The surface covered by the starting nanobody lay across several strands and adjoining loops of an archaeal copper resistance protein, NlpE. It comprised a hydrophobic patch, a neighboring cluster of aromatic side chains and a rim of acidic residues. Every structure and binding outcome described here came from prediction rather than measurement.

Target sequence: MMGNSSEGIEGKWMMTDANIINEDGSVNQEASDYYGVSVEGASWMEFSPDGTFQSGDSGGIDTTLGDTTWEVSGDTLTLTSDSESMVYKFGVSGNTLTLETEVYWGNTVQIVLHRV

Starting nanobody: DVQLVESGGGSVQAGGSLRLSCAASGKSSSIYNVGWFRQAPGKEREGVAAGRTDGGRFYYADSVKGRFTVSLDNAENTVYLQMNSLKPEDTALYYCAAAKMKLPYVPSPSSFAYWGQGTQVTVSS

Predicted structure:
Amino acid sequence: MMGNSSEGIEGKWMMTDANIINEDGSVNQEASDYYGVSVEGASWMEFSPDGTFQSGDSGGIDTTLGDTTWEVSGDTLTLTSDSESMVYKFGVSGNTLTLETEVYWGNTVQIVLHRV
Amino acid sequence: DVQLVESGGGSVQAGGSLRLSCAASGKSSSIYNVGWFRQAPGKEREGVAAGRTDGGRFYYADSVKGRFTVSLDNAENTVYLQMNSLKPEDTALYYCAAAKMKLPYVPSPSSFAYWGQGTQVTVSS
Repeated sequence: MMGNSSEGIEGKWMMTDANIINEDGSVNQEASDYYGVSVEGASWMEFSPDGTFQSGDSGGIDTTLGDTTWEVSGDTLTLTSDSESMVYKFGVSGNTLTLETEVYWGNTVQIVLHRV
Repeated sequence: DVQLVESGGGSVQAGGSLRLSCAASGKSSSIYNVGWFRQAPGKEREGVAAGRTDGGRFYYADSVKGRFTVSLDNAENTVYLQMNSLKPEDTALYYCAAAKMKLPYVPSPSSFAYWGQGTQVTVSS
């Protein structure tokens, strides 16, 4: 059955929040502060229909990132360049994109983005 | 693109110290995250320390907290790992690694694109 997300993720999104979250989805502010999790600048992500991924911020376009592609399967978003990948659980609700991923030492990071 | 070369490994008795170096060359100014990792024989590779190149905080595995310290020398494009009070369980092949993607957090090991060849650290009792 087709998920509700692959065509919904296409487009450009501005990061508005980033936090360490608890198992219940609430913000863990202490952990967020300790691990320095926050959004700086006008950080954005773009998911093109042809499978191309790009990103940047208010300081300029990120021209140092090599060819990067995106792919969704169910609620999983995978970003792939050369020899590395980033895997997120994602959700799209209207103009809000949420990405979640596990990071060092048992923590989960949530990034919230808004469609531009 | 980016090349990483570790050095400074060697053999030392328990209680001793070593300083590892990781020299970056090529497009090293595009590196936003760095980390130190290690792999002992028969074990999975594990993170030792990780942080940002922009002067942010470094985070450490519990097993090395208080004994290991990362520092940066941006003028030399070099990352150091100072290892004090070494124990036999610190014996491993140590890697430095880097990632370009600008993220609001330090990524997990699977997201690091650039890896050095490793430098051996052997701690005898």

Residues were numbered sequentially along each chain, not by an antibody scheme. The binder's CDR3 supplied most of the contacts, with help from CDR2 and the framework. Each variant was made from the parent sequence, meaning the best design up to that point, and compared with it.

Lys100Arg changed a CDR3 residue that only grazed target Thr64. Predicted binding was on par with the parent sequence, which was kept. Arg100 formed a salt bridge with target Asp82 and a backbone hydrogen bond to target Glu84, but the cost of taking charged groups out of water may have offset these gains.

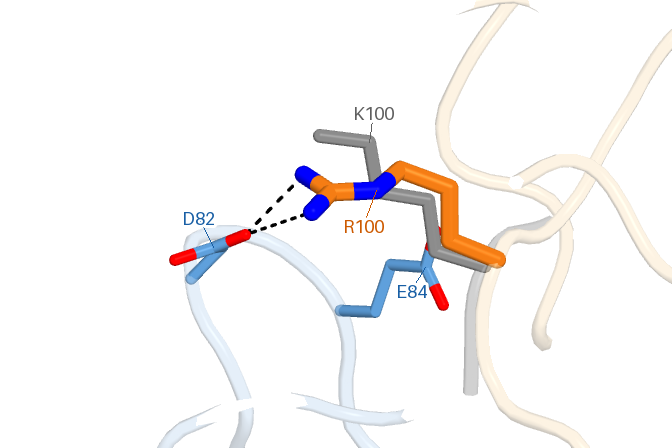
Lys100Arg near target Asp82 and Glu84, with the old binder laid onto the new pose, the old side chain gray, the new one orange and target residues blue. Throughout, dashed lines are the polar contacts of just the one model drawn; the text follows the consensus of the predictions, so the two can differ.

Ser111Leu replaced a CDR3 serine that hydrogen-bonded to the backbone of target Ser85 and rested against target Met86. Carrying it, the binder was greatly impaired in predicted binding, and the substitution was dropped. No reliable pose emerged. Leucine lacks the hydroxyl for that bond and was probably too bulky so near the target strand.

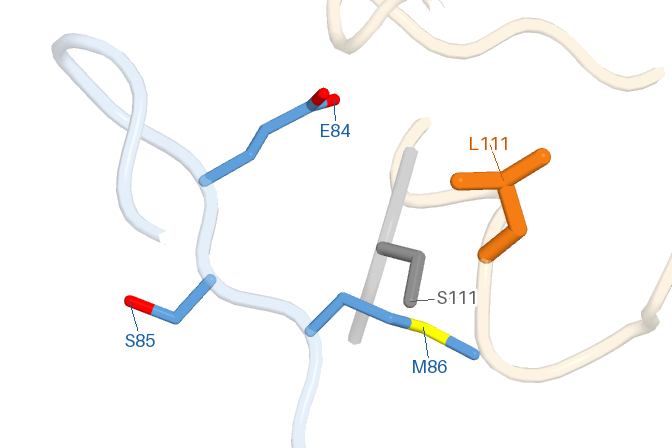
Ser111Leu beside target Glu84, Ser85 and Met86.

Ser110Ala altered the adjacent residue, which made only glancing contact with target Ser85. The computed effect on binding was neutral, and serine stayed. Alanine touched the same residue just as lightly, suggesting that this hydroxyl contributed little.

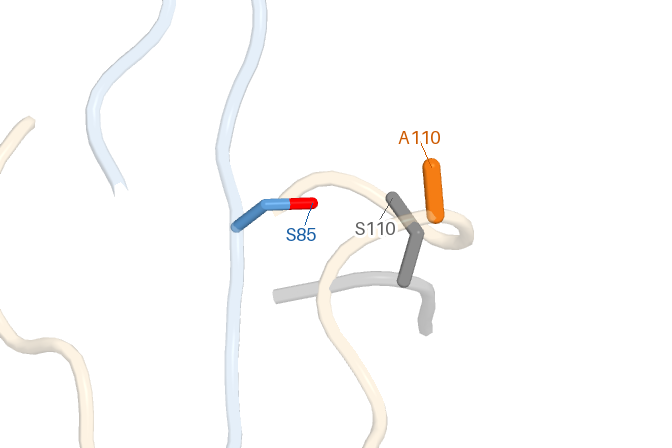
Ser110Ala beside target Ser85.

Lys102Asp, Ser108Thr and Pro109Phe were made together in CDR3. Lys102 had formed a salt bridge with target Asp57, Ser108 had brushed target Glu102 and Tyr104, and Pro109 had leaned on that tyrosine. With all three introduced, the modelled complex was weaker, and the variant was set aside. Its pose was uncertain. Turning a salt bridge into a pair of negative charges was a plausible cause, though this variant could not separate the substitutions.

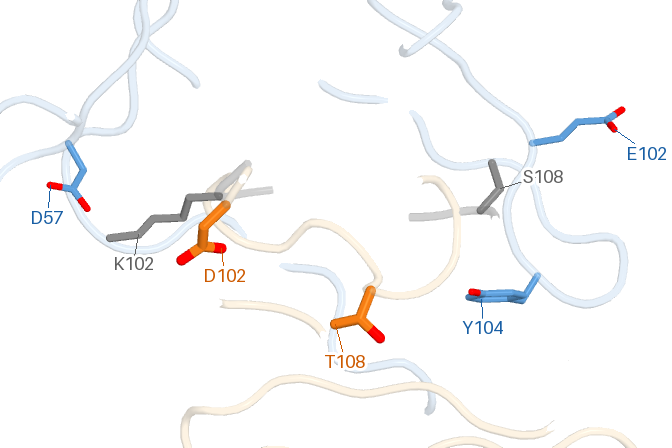
Ser108Thr and Lys102Asp laid onto the earlier design's pose, with target Asp57, Glu102 and Tyr104.

Pro104Phe, Val106Ile and Ala113Thr also fell in CDR3. Pro104 had nestled against target Met15, Ala18 and Ile111 and shared a backbone hydrogen bond with target Ser38, while Val106 and Ala113 had touched target Tyr104 and Glu84, respectively. After these substitutions the binder showed a loss in predicted affinity, and none was kept. The variant could not be placed with confidence. Every side chain had grown, so crowding was possible, as was a change in loop shape without the proline.

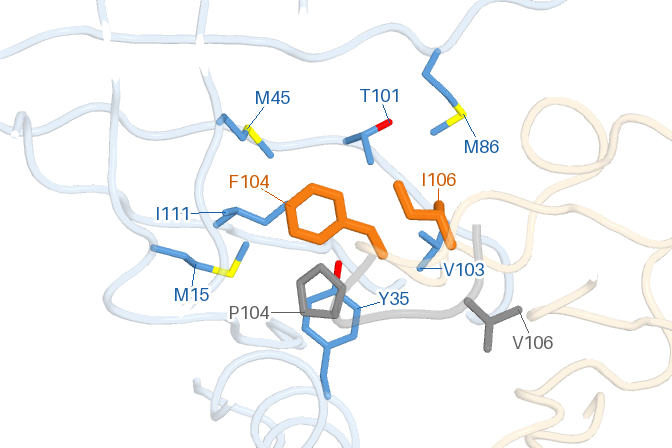
Pro104Phe and Val106Ile among target residues including Met15, Tyr35, Val103 and Ile111.

Tyr59Phe in CDR2 was combined with Ala99Phe and Ser108Pro in CDR3. Tyr59 had sat against target Tyr34, Tyr35 and Trp105, hydrogen-bonding to the Tyr35 backbone. Ala99 had no steady contact, and Ser108 only skimmed target Glu102 and Tyr104. This variant was predicted to bind far more tightly and became the parent sequence.

Phe59 kept the three aromatic partners and added target Tyr104, Phe99 lay against target Glu84 and Met86, and Pro108 met target Val103. Binder Lys100, Tyr105 and Ala113 also gained contacts. Broader nonpolar packing and a stiffer loop may both have helped, but no single substitution could take the credit.

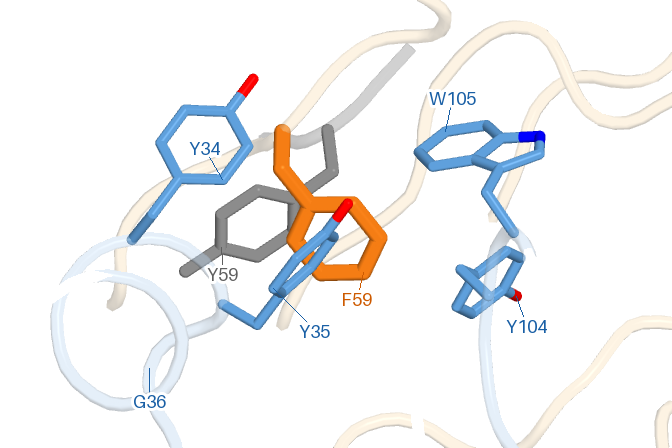
Tyr59Phe with target Tyr34, Tyr35, Tyr104 and Trp105.

Asn33Ser changed a CDR1 residue that had no lasting contact with the target. Carrying it, the binder was improved in predicted binding, and the substitution was carried forward. Ser33 made no steady contact either, so the contacts did not explain the gain.

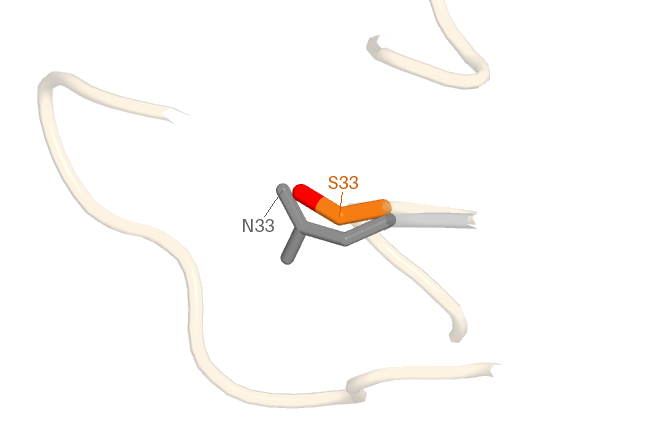
Asn33Ser, with no target residue close enough to be drawn.

Ala113Pro replaced a CDR3 alanine that by then lay against target Ser83 and Glu84. Its effect on computed binding was neutral, and the parent sequence stood. Proline kept both partners, while binder Arg57 and Tyr114 gained hydrogen bonds to the target's Asp33 backbone and Ser83, respectively. Either compact side chain apparently suited the site.

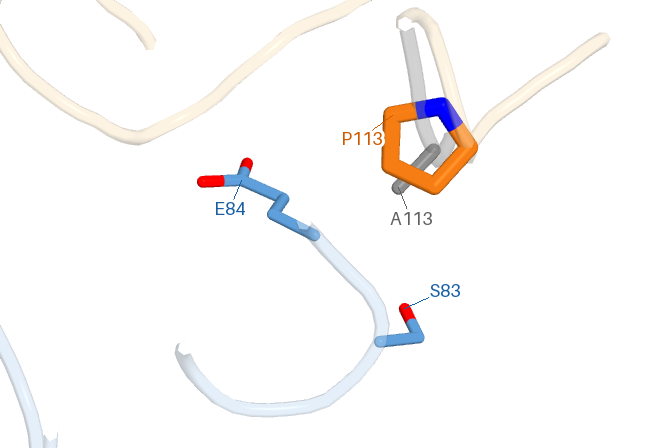
Ala113Pro against target Ser83 and Glu84.

Phe59Tyr returned a hydroxyl to the ring lying among target Tyr34, Tyr35, Tyr104 and Trp105. When it was introduced, the predicted complex was weaker, so phenylalanine remained. Tyr59 held only target Tyr34 and Tyr35. Binder Lys65 gained a hydrogen bond to target Tyr34, but binder Ala61 lost target Trp105, and binder Pro107 lost its backbone bond to target Tyr104. The aromatic cluster seemed to accommodate a plain ring better than one with a polar tip.

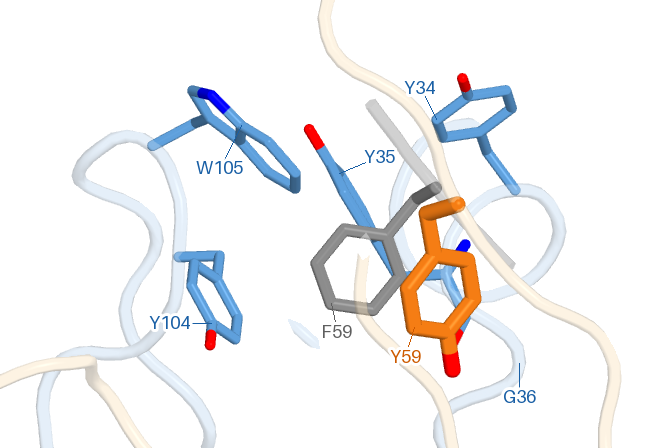
Phe59Tyr with target Tyr34, Tyr35, Gly36, Tyr104 and Trp105.

Phe99Trp enlarged the CDR3 ring resting on target Glu84 and Met86. The binder lost predicted affinity relative to the parent sequence, and the variant was discarded. Trp99 touched the same residues, and binder Arg52 gained a hydrogen bond to the backbone of target Ser38. These contacts left the loss unexplained, although the double ring may have fitted less comfortably.

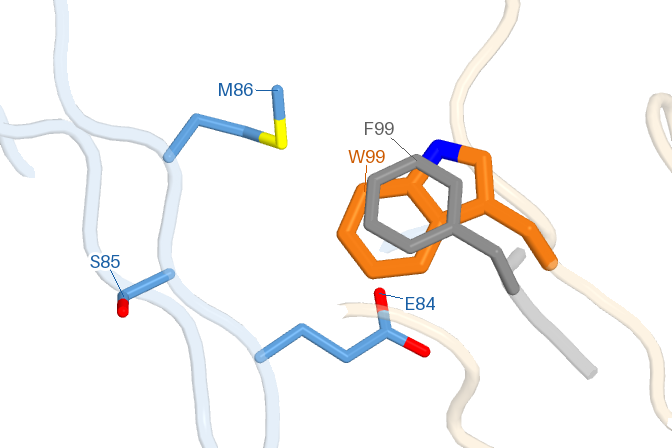
Phe99Trp beside target Glu84, Ser85 and Met86.

Val106Met lengthened a CDR3 side chain that pressed on target Tyr104. Binding was computed to be far looser, and valine was retained. Met106 still reached that tyrosine, and binder Phe112 joined it, but binder Phe59 lost contact with it. Binder Ser30 also left target Thr64, and binder Tyr60 lost its backbone bond to target Tyr34. The longer chain probably displaced its neighbors in a closely fitted region.

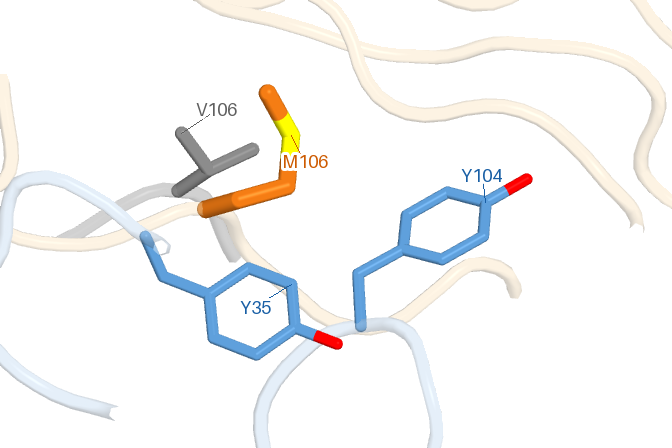
Val106Met near target Tyr35 and Tyr104.

Phe99Tyr added a hydroxyl to the ring covering target Glu84 and Met86. With it, the binder was essentially unchanged in predicted binding, and Phe99 stayed. Tyr99 contacted only target Glu84, while target Met86 lost binder Leu103 and gained binder Pro108. A single aromatic ring appeared sufficient, with nearby packing rearranging to compensate.

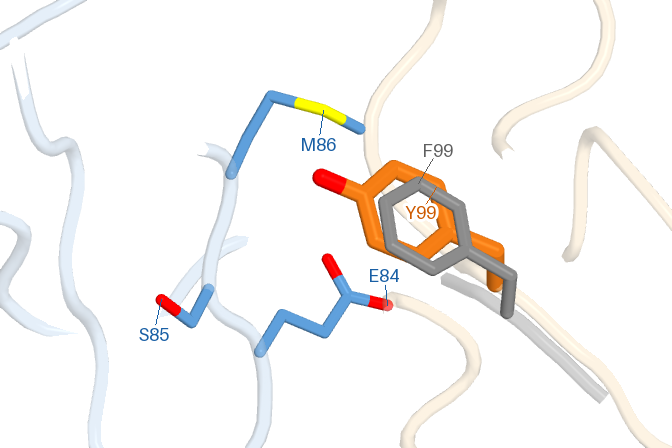
Phe99Tyr beside target Glu84, Ser85 and Met86.

Pro109Phe, this time alone, replaced the CDR3 proline lying on target Tyr104. The effect on modelled binding was favorable, and the variant became the parent sequence. Phe109 engaged both target Tyr104 and Trp105. The backbone bond to target Tyr104 passed from binder Pro107 to Val106, binder Ala50 lost that tyrosine, and binder Arg52 bonded to the backbone of target Gly36 and Ser38. Wider aromatic packing was the likely benefit. The earlier triple variant containing this substitution had therefore probably suffered from its other changes, although its parent sequence also differed.

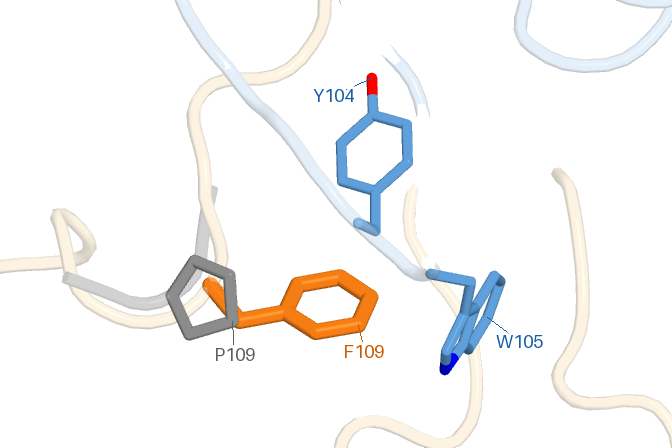
Pro109Phe with target Tyr104 and Trp105.

Arg57Leu removed the charge from a CDR2 residue lying along target Tyr34. When it was introduced, the complex was predicted to be about as tight as before, and arginine was kept. Leu57 only grazed target Asp33 and Gly36, implying that the arginine contact was dispensable.

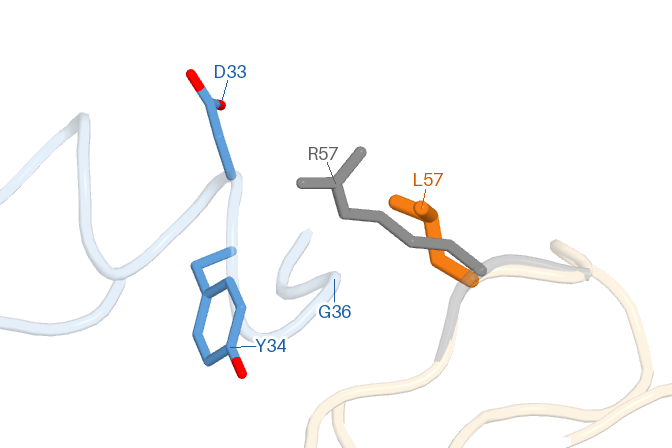
Arg57Leu near target Asp33, Tyr34 and Gly36.

Phe99Gln put a flexible polar side chain in place of the ring on target Glu84 and Met86. Afterward the binder showed lower expected affinity, and the substitution was dropped. Gln99 scarcely reached either residue, and binder Ala113 lost target Ser83. This stretch of the target seemed to need the flat face of a ring.

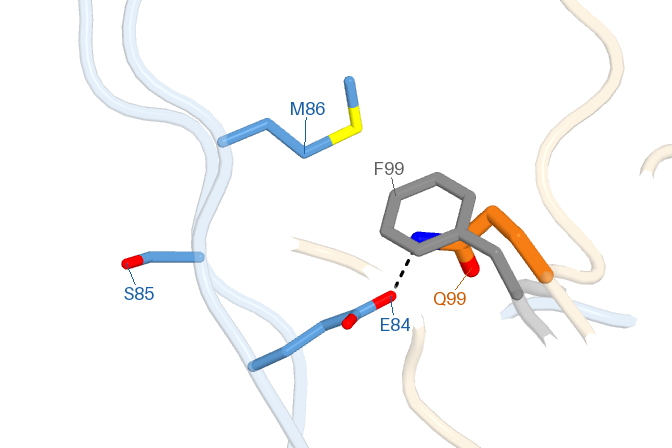
Phe99Gln beside target Glu84, Ser85 and Met86.

Phe59Tyr was repeated with Phe109 present, again changing the ring that touched target Tyr34, Tyr35, Tyr104 and Trp105. Predicted binding was far looser, and the parent sequence was retained. This time Tyr59 lost target Tyr34, and the hydrogen bonds from binder Arg52 and Tyr60 disappeared, although binder Met101 gained target Glu84. Different contacts broke in the two backgrounds, but in both the hydroxyl appeared to disturb how the binder sat on the aromatic cluster.

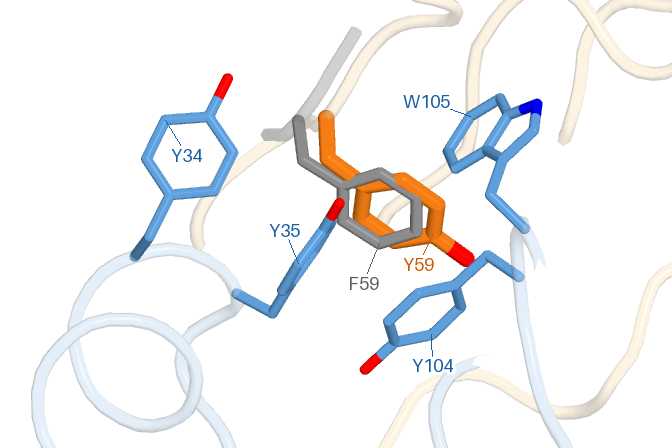
Phe59Tyr among target Tyr34, Tyr35, Tyr104 and Trp105.

The best design overall carried Asn33Ser, Tyr59Phe, Ala99Phe, Ser108Pro and Pro109Phe. Its interface was modelled with confidence, and its predicted binding was far better than that of the starting nanobody.

Final sequence: DVQLVESGGGSVQAGGSLRLSCAASGKSSSIYSVGWFRQAPGKEREGVAAGRTDGGRFFYADSVKGRFTVSLDNAENTVYLQMNSLKPEDTALYYCAAFKMKLPYVPPFSSFAYWGQGTQVTVSS

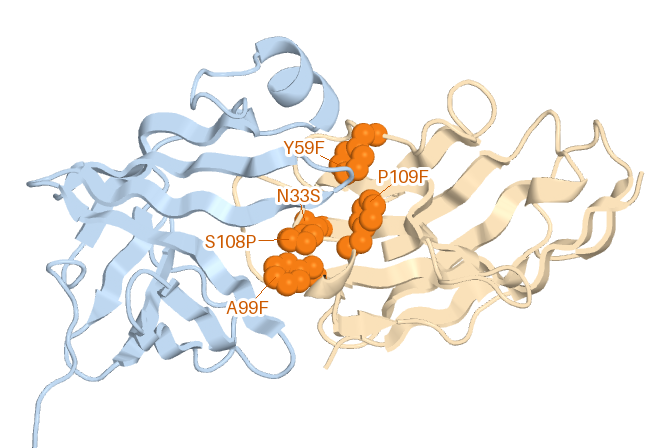
The whole final complex, with the target pale blue, the binder pale orange and the side chains that differ from the start as orange spheres.

The predictions favored a binder that met the target's Tyr34, Tyr35, Tyr104 and Trp105 with phenylalanines at 59 and 109 and a compact valine at 106. Over target Glu84 and Met86 they favored a single ring at 99, either phenylalanine or tyrosine. Binder Pro104 and Tyr105 covered the hydrophobic strands, Pro108 lay beside them, and Lys102 paired with target Asp57, though none of these was tested alone. Serine was preferred to asparagine at binder position 33 for reasons that remained unclear, while the substitutions tried at 57, 100 and 110, and proline at 113, made little difference. The predictions argued against tyrosine at 59, tryptophan or glutamine at 99, methionine at 106 and leucine at 111. On this surface, nonpolar side chains of the right size appeared to count for more than added polar contacts.